# Changes to a minibinder against a bacterial winged helix-turn-helix transcriptional regulator

Target regulator sequence: MKPSPSTEDGLAWAPDPNATMGSLTGTLSSLLRIPFEAQASRVYKALATSGYPEIREAHGAVFRHLPLVGASVSDLARRAGMAKQSMGYLVDSLVSLGYLEIRKDPSDRRVNIVQMSPKGIEMMRIATDIGKRIENEWAERMGVVEMGSLRALLKLLASSIPDLANADADPETRPPADVSSN

Starting binder sequence, 67 residues: MKATPRSVETLVLNMKLFYDIGTDNGDVDPESAGEKVEEITERAEAAETEAELYALAQEFADYLAEQ

A model of the two together, with the target as the first chain:
């Protein structure tokens, strides 16, 4: 009996040039990152053609962690797991572009509170609508029921993570500067 | 210090954004949250100070956290 034909000619087993450690590992974090990055990339591209060409994907770290009541740069950095200086650069850029505003905390006027401007709020509404359209496209490909189940399981997972949901607790005026506690 | 029409508008727009996201996600009841938005909007339009507006924003955030 001759051995099976080699697969060399078919290229079926050729390395995928887009394969990465993330795409190959199959860990939960890689599985979550793939759709997150794909959606984010498309959202920011669509924002550029929807009147917001200055908004870059890196700015998403600010908007994802900005509470309704606003927050200090220190609090935003802590929520995002970023160095304060890095968060400060993103916030300063967005303030300069008119997407964010700074106000004083009425209870402690030494504290600057970052919040969205009306321009920022409108941009975020459009970004959210774009994200919903992308999710609907994926639901059409993978199944509407399956997408609904995925959303429910992701919410269940998030609710099962202890105390990390309170990482935004205490945006008070004097959080320890270099607190790295988790 | 003084509440301004712009600061009132910003609060209202921000509440509506969080309302739309929360109802679209199924996390928030549209009828009760809609009544809450209307209630806080009326109080914000009557507010005299920025501190009052900030307290209203916190009230809405607390309401959403309870849902």
């Amino acid at each position: 009996m001759k051995p099976s034909p080699s697969t060399e000619d078919g290229l079926a087993w050729a390395p995928d040039p887009n394969a990465t450690m993330g795409s190959l590992t199959g860990t939960l974090s890689s599985l979550l990152r793939i759709p997150f990055e794909a959606q984010a990339s498309r959202v920011y591209k669509a924002l550029a053609t929807s009147g917001y060409p200055e908004i870059r994907e890196a700015h998403g770290a600010v908007f994802r962690h900005l509470p309704l009541v606003g927050a200090s740069v220190s609090d935003l950095a802590r929520r995002a797991g970023m160095a304060k200086q890095s968060m400060g650069y993103l916030v300063d850029s967005l303030v300069s572009l008119g997407y964010l505003e700074i106000r004083k905390d009425p209870s402690d006027r030494r504290v600057n509170i970052v919040q969205m401007s009306p321009k920022g709020i409108e941009m975020m509404r459009i970004a959210t609508d774009i994200g919903k359209r992308i999710e609907n496209e994926w639901a059409e490909r993978m199944g509407v029921v399956e997408m609904g189940s995925l959303r429910a399981l992701l919410k269940l997972l998030a609710s099962s993570i202890p105390d990390l949901a309170n990482a935004d607790a205490d945006p008070e005026t004097r959080p320890p500067a270099d607190v790295s506690s988790n | 210090m003084k509440a301004t029409p712009r600061s009132v508008e910003t609060l209202v727009l921000n509440m509506k954004l969080f309302y739309d996201i929360g109802t679209d996600n199924g996390d928030v009841d549209p009828e009760s949250a809609g009544e809450k938005v209307e209630e806080i909007t009326e109080r914000a339009e009557a507010a005299e100070t920025e501190a009052e507006l900030y307290a209203l924003a916190q009230e809405f955030a607390d309401y959403l956290a309870e849902q």

The binder's first helix lay along target Pro118, Ile121, Met124, Arg125 and Thr128. Its third helix met target Leu68, Val69 and Pro106 in loops, and Arg103 on a strand. Target Glu101 and Lys155 supplied salt bridges. All structures and binding outcomes here were computed, not measured. Each candidate was built on the best design so far, the baseline, and compared with it.

## Histidine in place of Asn14, arginine in place of Ala57

Put simply, this pair was predicted to make the binder stick more tightly. His14 gave up asparagine's hydrogen bond to the target Leu68 backbone but nestled among target Leu68, Met116 and Ile121. Arg57 bonded to that backbone instead and lay against target Val69 and Gln115, where alanine had made little contact. Binder Ser7 and Glu50 also engaged target Arg103. Both changes entered the baseline, their separate contributions unknown.

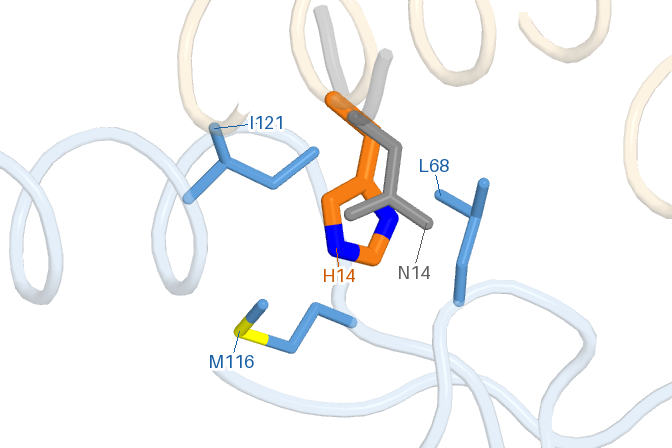
Histidine (orange) in place of Asn14 (gray), with target Leu68, Met116 and Ile121 (blue). The close-ups each come from a single predicted structure, whose polar contacts are dashed; the text follows the consensus of the predictions, so the two can differ.

## Phenylalanine in place of His14, asparagine in place of Tyr54

Phe14 with Asn54 in the binder greatly weakened predicted binding. Position 14 lost target Met116, and the short Asn54 lost tyrosine's hydrogen bond to the target Val69 backbone and its packing against target Val69 and Pro106. The binder shifted, perhaps because both helices had less support.

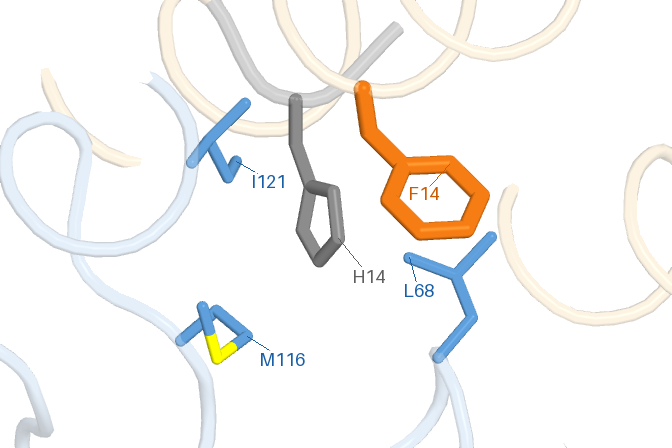
Phenylalanine in place of His14, with target Leu68, Met116 and Ile121.

## Aspartate in place of Ser7, valine in place of Arg57

Logged Asp7 with Val57. Predicted affinity: much worse. Val57 touched target Leu68 and Val69 but lacked arginine's backbone hydrogen bond and its reach to target Gln115. Despite its complementary charge, Asp7 did not keep serine's bond to target Arg103, which also lost binder Glu50.

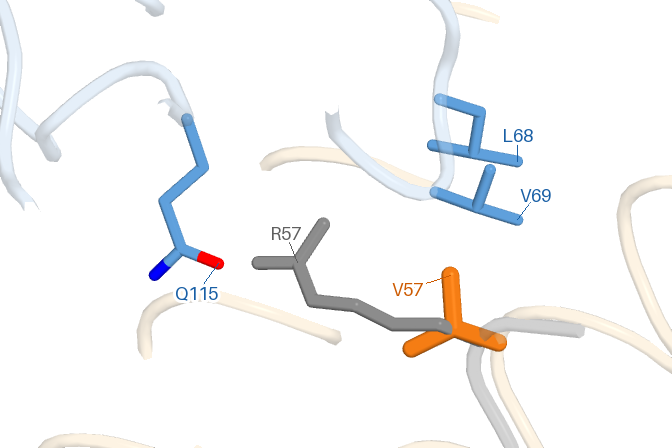
Valine in place of Arg57, with target Leu68, Val69 and Gln115.

## Tyrosine in place of both Asp27 and Ala61

Flag on the two tyrosines: a large predicted affinity loss. Asp27 had paired with target Lys155, and Ala61 had rested against target Leu68. The candidate could not be placed reliably on the target, so crowding at position 61 remained only a guess.

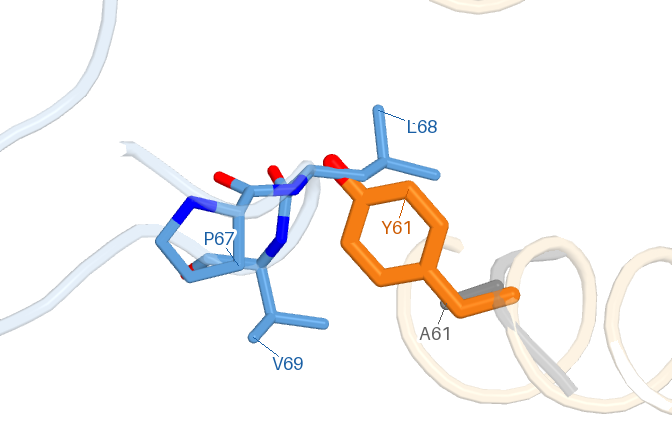
Tyrosine in place of Ala61, overlaid on the baseline pose, with target Pro67, Leu68 and Val69.

## Tyrosine in place of Arg6, proline in place of Phe60

The model said these changes weakened the interface. Tyr6 traded the salt bridge with target Glu101 for a hydrogen bond and packing. Pro60 still touched target Leu68, but binder Arg57 and Gln58 lost target Gln115 and Val69, respectively. Proline lacks a backbone hydrogen-bond donor and may have disturbed the third helix.

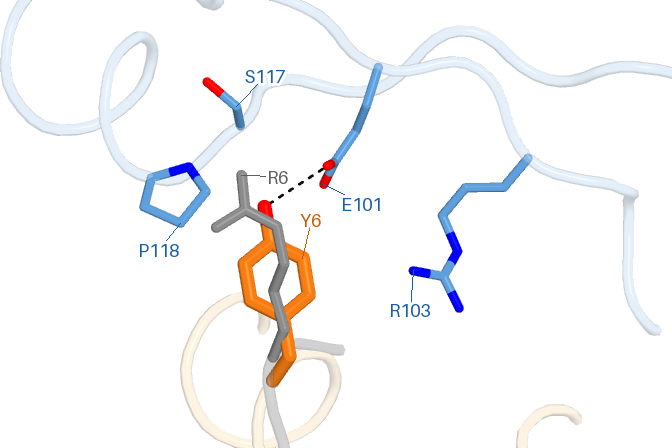
Tyrosine in place of Arg6, with target Glu101 and Pro118.

## Glutamine in place of Asn25, glutamate in place of Ala61

Against the baseline, this pair lowered computed affinity. Gln25 gained a backbone hydrogen bond with target Lys155, and Glu61 bonded to the backbone of target Leu68 and Val69. The cost of partly burying a charge may have outweighed these gains. Target Arg103 also lost binder Glu50 and sat near the like-charged binder Arg6.

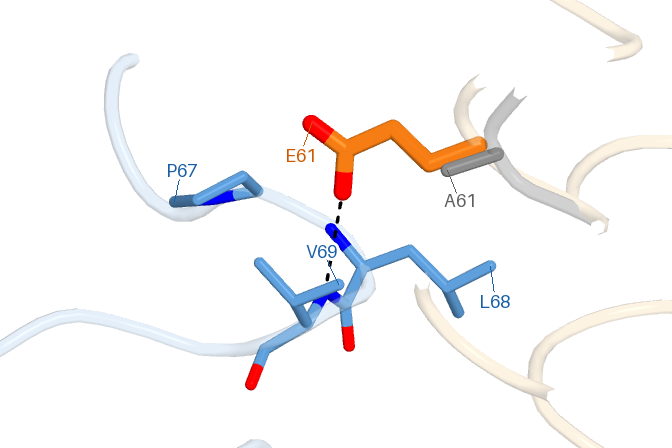
Glutamate in place of Ala61, with target Pro67, Leu68 and Val69.

## Phenylalanine in place of His14, arginine in place of Gln58

In short, Phe14 with Arg58 was expected to make the binder stick less tightly. Arg58 kept glutamine's contact with target Val69, while Phe14 again missed target Met116. Binder Arg57 lost target Gln115 and binder Phe60 lost target Leu68, suggesting a poorer fit across both helices.

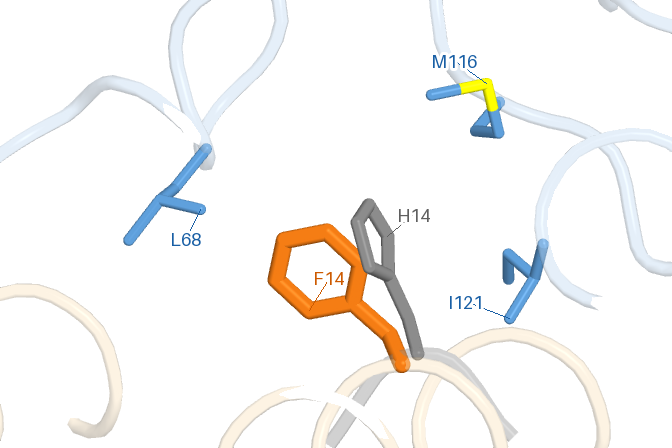
Phenylalanine in place of His14, with target Leu68, Met116 and Ile121.

## Phenylalanine in place of Asp27, asparagine in place of Gln58

Phe27 with Asn58 in the binder weakened modelled binding. The ring touched target Lys155 but could not replace the salt bridge, and the shorter Asn58 only grazed target Val69. Binder Ser7 and Glu50 also let go of target Arg103.

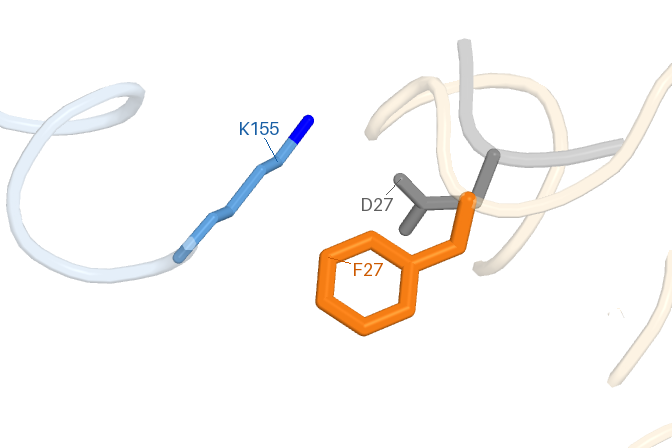
Phenylalanine in place of Asp27, with target Lys155.

## Glutamine in place of Ser7, asparagine in place of Thr10

Logged Gln7 with Asn10. Computed affinity: worsened. Gln7 lost serine's bond to target Arg103, and Asn10 exchanged packing against target Pro118 for a hydrogen bond to the target Met116 backbone. Binder Arg6 also left that proline, so reduced nonpolar contact may have contributed.

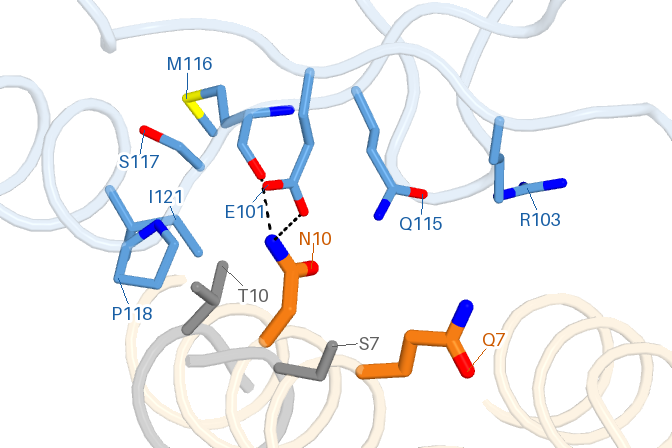
Glutamine in place of Ser7 and asparagine in place of Thr10, with target Arg103, Met116 and Pro118.

## Tyrosine in place of His14, asparagine in place of Ile21

Flag on Tyr14 with Asn21: a steep drop in predicted affinity. Tyr14 kept histidine's partners, while Asn21 stayed on target Thr128 and added a hydrogen bond to target Lys132. The cost may have arisen elsewhere, as binder Asp20, Arg57 and Phe60 lost target Arg125, Gln115 and Leu68, respectively.

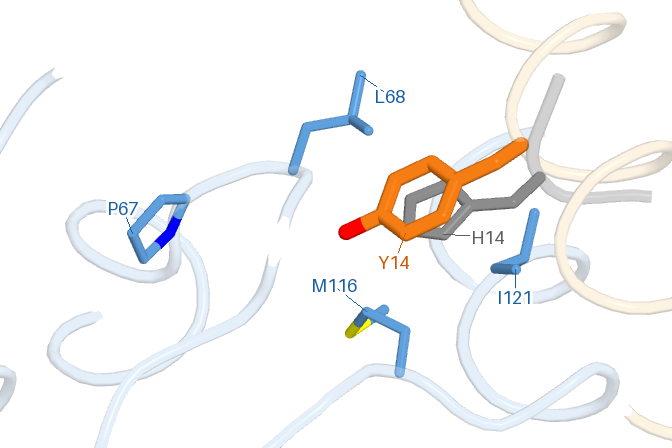
Tyrosine in place of His14, with target Leu68, Met116 and Ile121.

## Isoleucine in place of Leu13

The model said Ile13 left the interface about as strong as before. It kept target Ile121 but lost target Pro118, and binder Leu17 lost target Met124. The similar hydrophobic side chain apparently sufficed, but the baseline kept leucine.

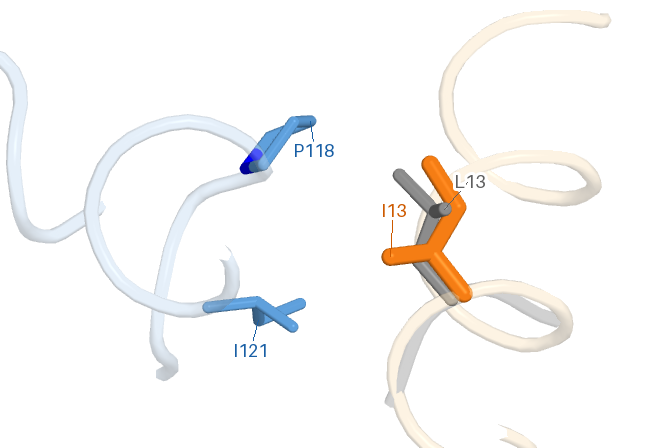
Isoleucine in place of Leu13, with target Pro118 and Ile121.

## Tryptophan in place of Asp20, threonine in place of Ile21

Relative to the baseline, this pair lowered predicted affinity. Trp20 spread over target Arg125, Thr128 and Asp129 at the expense of the salt bridge to that arginine, while the smaller Thr21 scarcely reached target Thr128. The ring's broad contact apparently did not repay those losses.

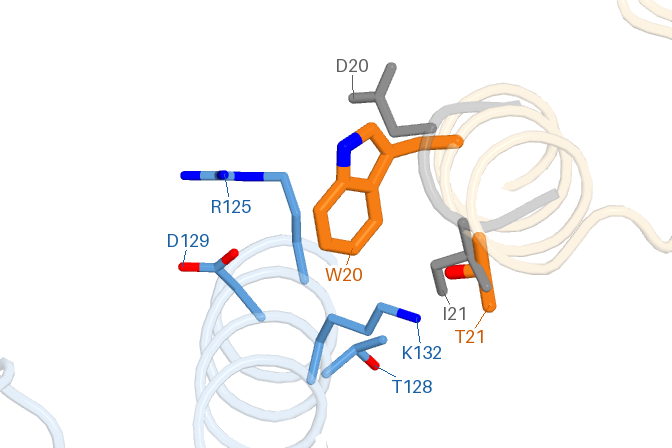
Tryptophan in place of Asp20 and threonine in place of Ile21, with target Arg125, Thr128 and Asp129.

## Valine in place of Ala61

Put simply, Val61 was predicted to loosen the binder's hold. It touched target Leu68 as alanine had, but binder Arg57, one helical turn away, lost target Gln115. Valine's branched bulk may have fitted poorly here.

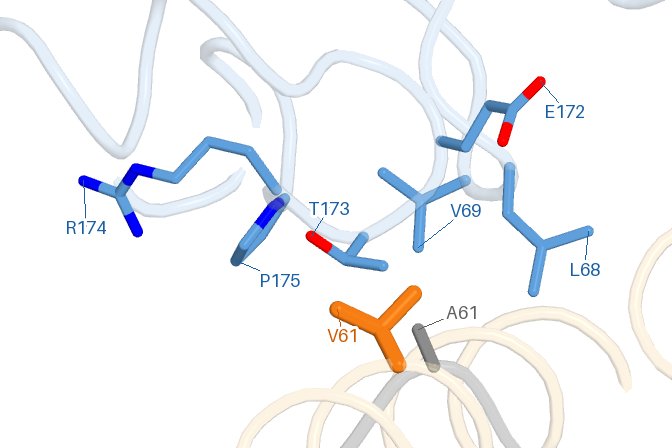
Valine in place of Ala61, with target Leu68 and Val69.

## Methionine in place of Asp27, glutamate in place of Gln58

Met27 with Glu58 in the binder left computed binding about as it was. Packing replaced the salt bridge with target Lys155, Glu58 drew back from target Val69, and binder Ser7 and Glu50 lost target Arg103. The contacts did not explain this tolerance. Neither change was kept.

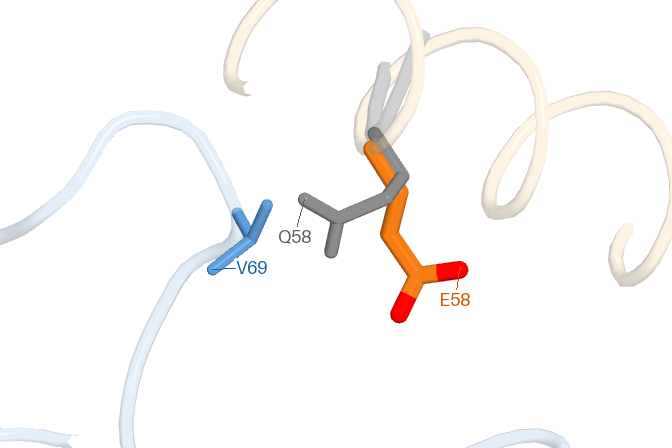
Glutamate in place of Gln58, with target Val69.

## Tyrosine in place of Ser7

Logged Tyr7. Predicted affinity: roughly maintained. Where serine had hydrogen-bonded to target Arg103, tyrosine leaned on it and bonded to target Gln115. The trade seemed even, and Ser7 stayed.

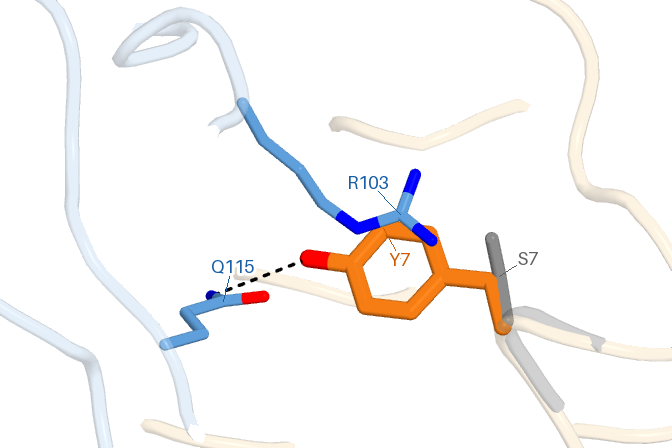
Tyrosine in place of Ser7, with target Arg103 and Gln115.

## Histidine in place of Arg6

Flag on His6: a predicted affinity gain. The salt bridge with target Glu101 became a hydrogen bond plus packing, and contact with target Pro118 persisted. The binder shifted, and its Ser7 released target Arg103. A compact polar ring may have suited this spot better than a long, flexible cation. His6 joined the baseline.

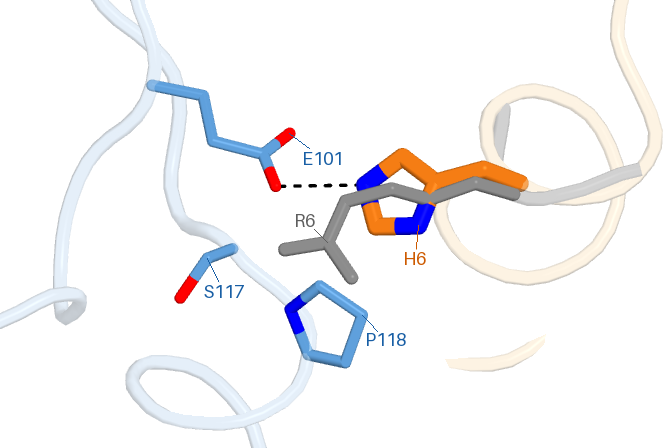
Histidine in place of Arg6, with target Glu101, Ser117 and Pro118.

## Glycine in place of Met1, phenylalanine in place of Tyr54

The model said these changes strengthened the interface. Without the hydroxyl, Phe54 gave up target Val69, kept target Arg103 and Pro106, and reached the nonpolar target Ile113. Binder Ala51 also met that proline. Position 1 had little contact before or after, making Phe54 the likelier cause, though it was not tested alone. Both were carried forward.

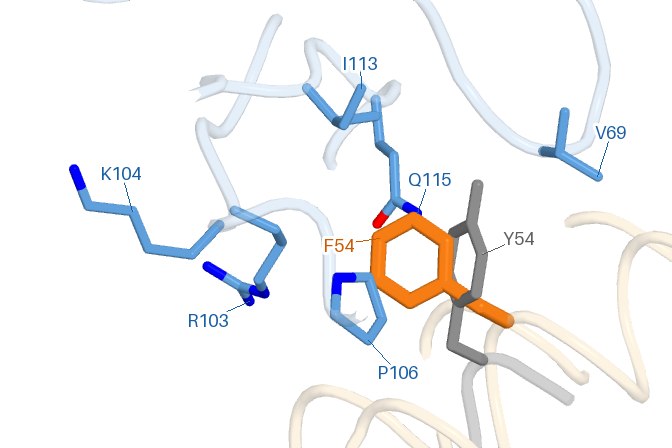
Phenylalanine in place of Tyr54, with target Val69, Arg103, Pro106 and Ile113.

## Phenylalanine in place of Asp20, lysine in place of Phe54

Against the baseline, this pair sharply lowered predicted affinity. Phe20 swapped the salt bridge with target Arg125 for packing. Lys54 found polar partners in target Asp105 and Ser107 but left target Arg103 and Ile113. The binder shifted and its Thr10, Ile21 and Ala51 lost their packing, which probably added to the cost.

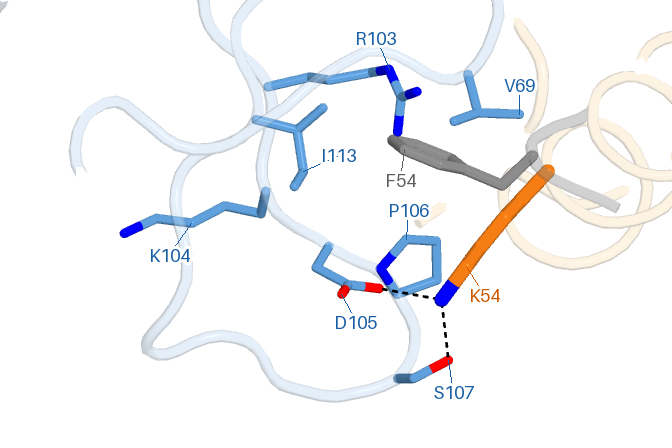
Lysine in place of Phe54, with target Arg103, Asp105, Pro106, Ser107 and Ile113.

## The best design

The best design carried Gly1, His6, His14, Phe54 and Arg57, and its predicted binding was far better than that of the start.

Final sequence: GKATPHSVETLVLHMKLFYDIGTDNGDVDPESAGEKVEEITERAEAAETEAELFALRQEFADYLAEQ

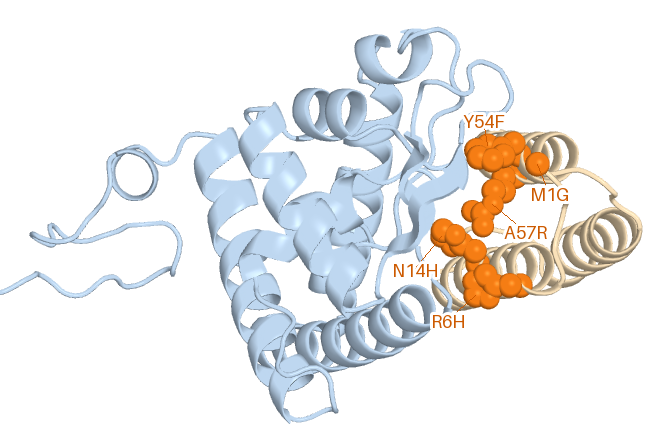
The final complex, with the target pale blue, the binder pale orange and side chains that differ from the start as orange spheres.

## What this target wants from a binder

On the binder's first helix, the predictions favored histidine at position 6, against target Glu101 and Pro118, and at position 14, among target Leu68, Met116 and Ile121. Binder Thr10, Leu13, Leu17 and Ile21 supplied nonpolar contact along the target helix, with an acidic Asp20 facing target Arg125.

On the third helix, they favored a nonpolar ring at position 54, against target Arg103, Pro106 and Ile113, a small alanine at 61, and an arginine at 57 spanning the target Leu68 backbone and Gln115. Every candidate seen to lose that Gln115 contact fared worse. Binder positions 7, 13, 27 and 58 tolerated some changes.

The predictions argued against larger residues at binder position 61, proline at 60, asparagine or lysine at 54, phenylalanine or tyrosine at 14, aromatic rings at 20 and small polar residues at 21. Apart from valine at 61, these cautions rested on paired changes. New hydrogen bonds often failed to improve predicted binding when existing contacts were lost along the way.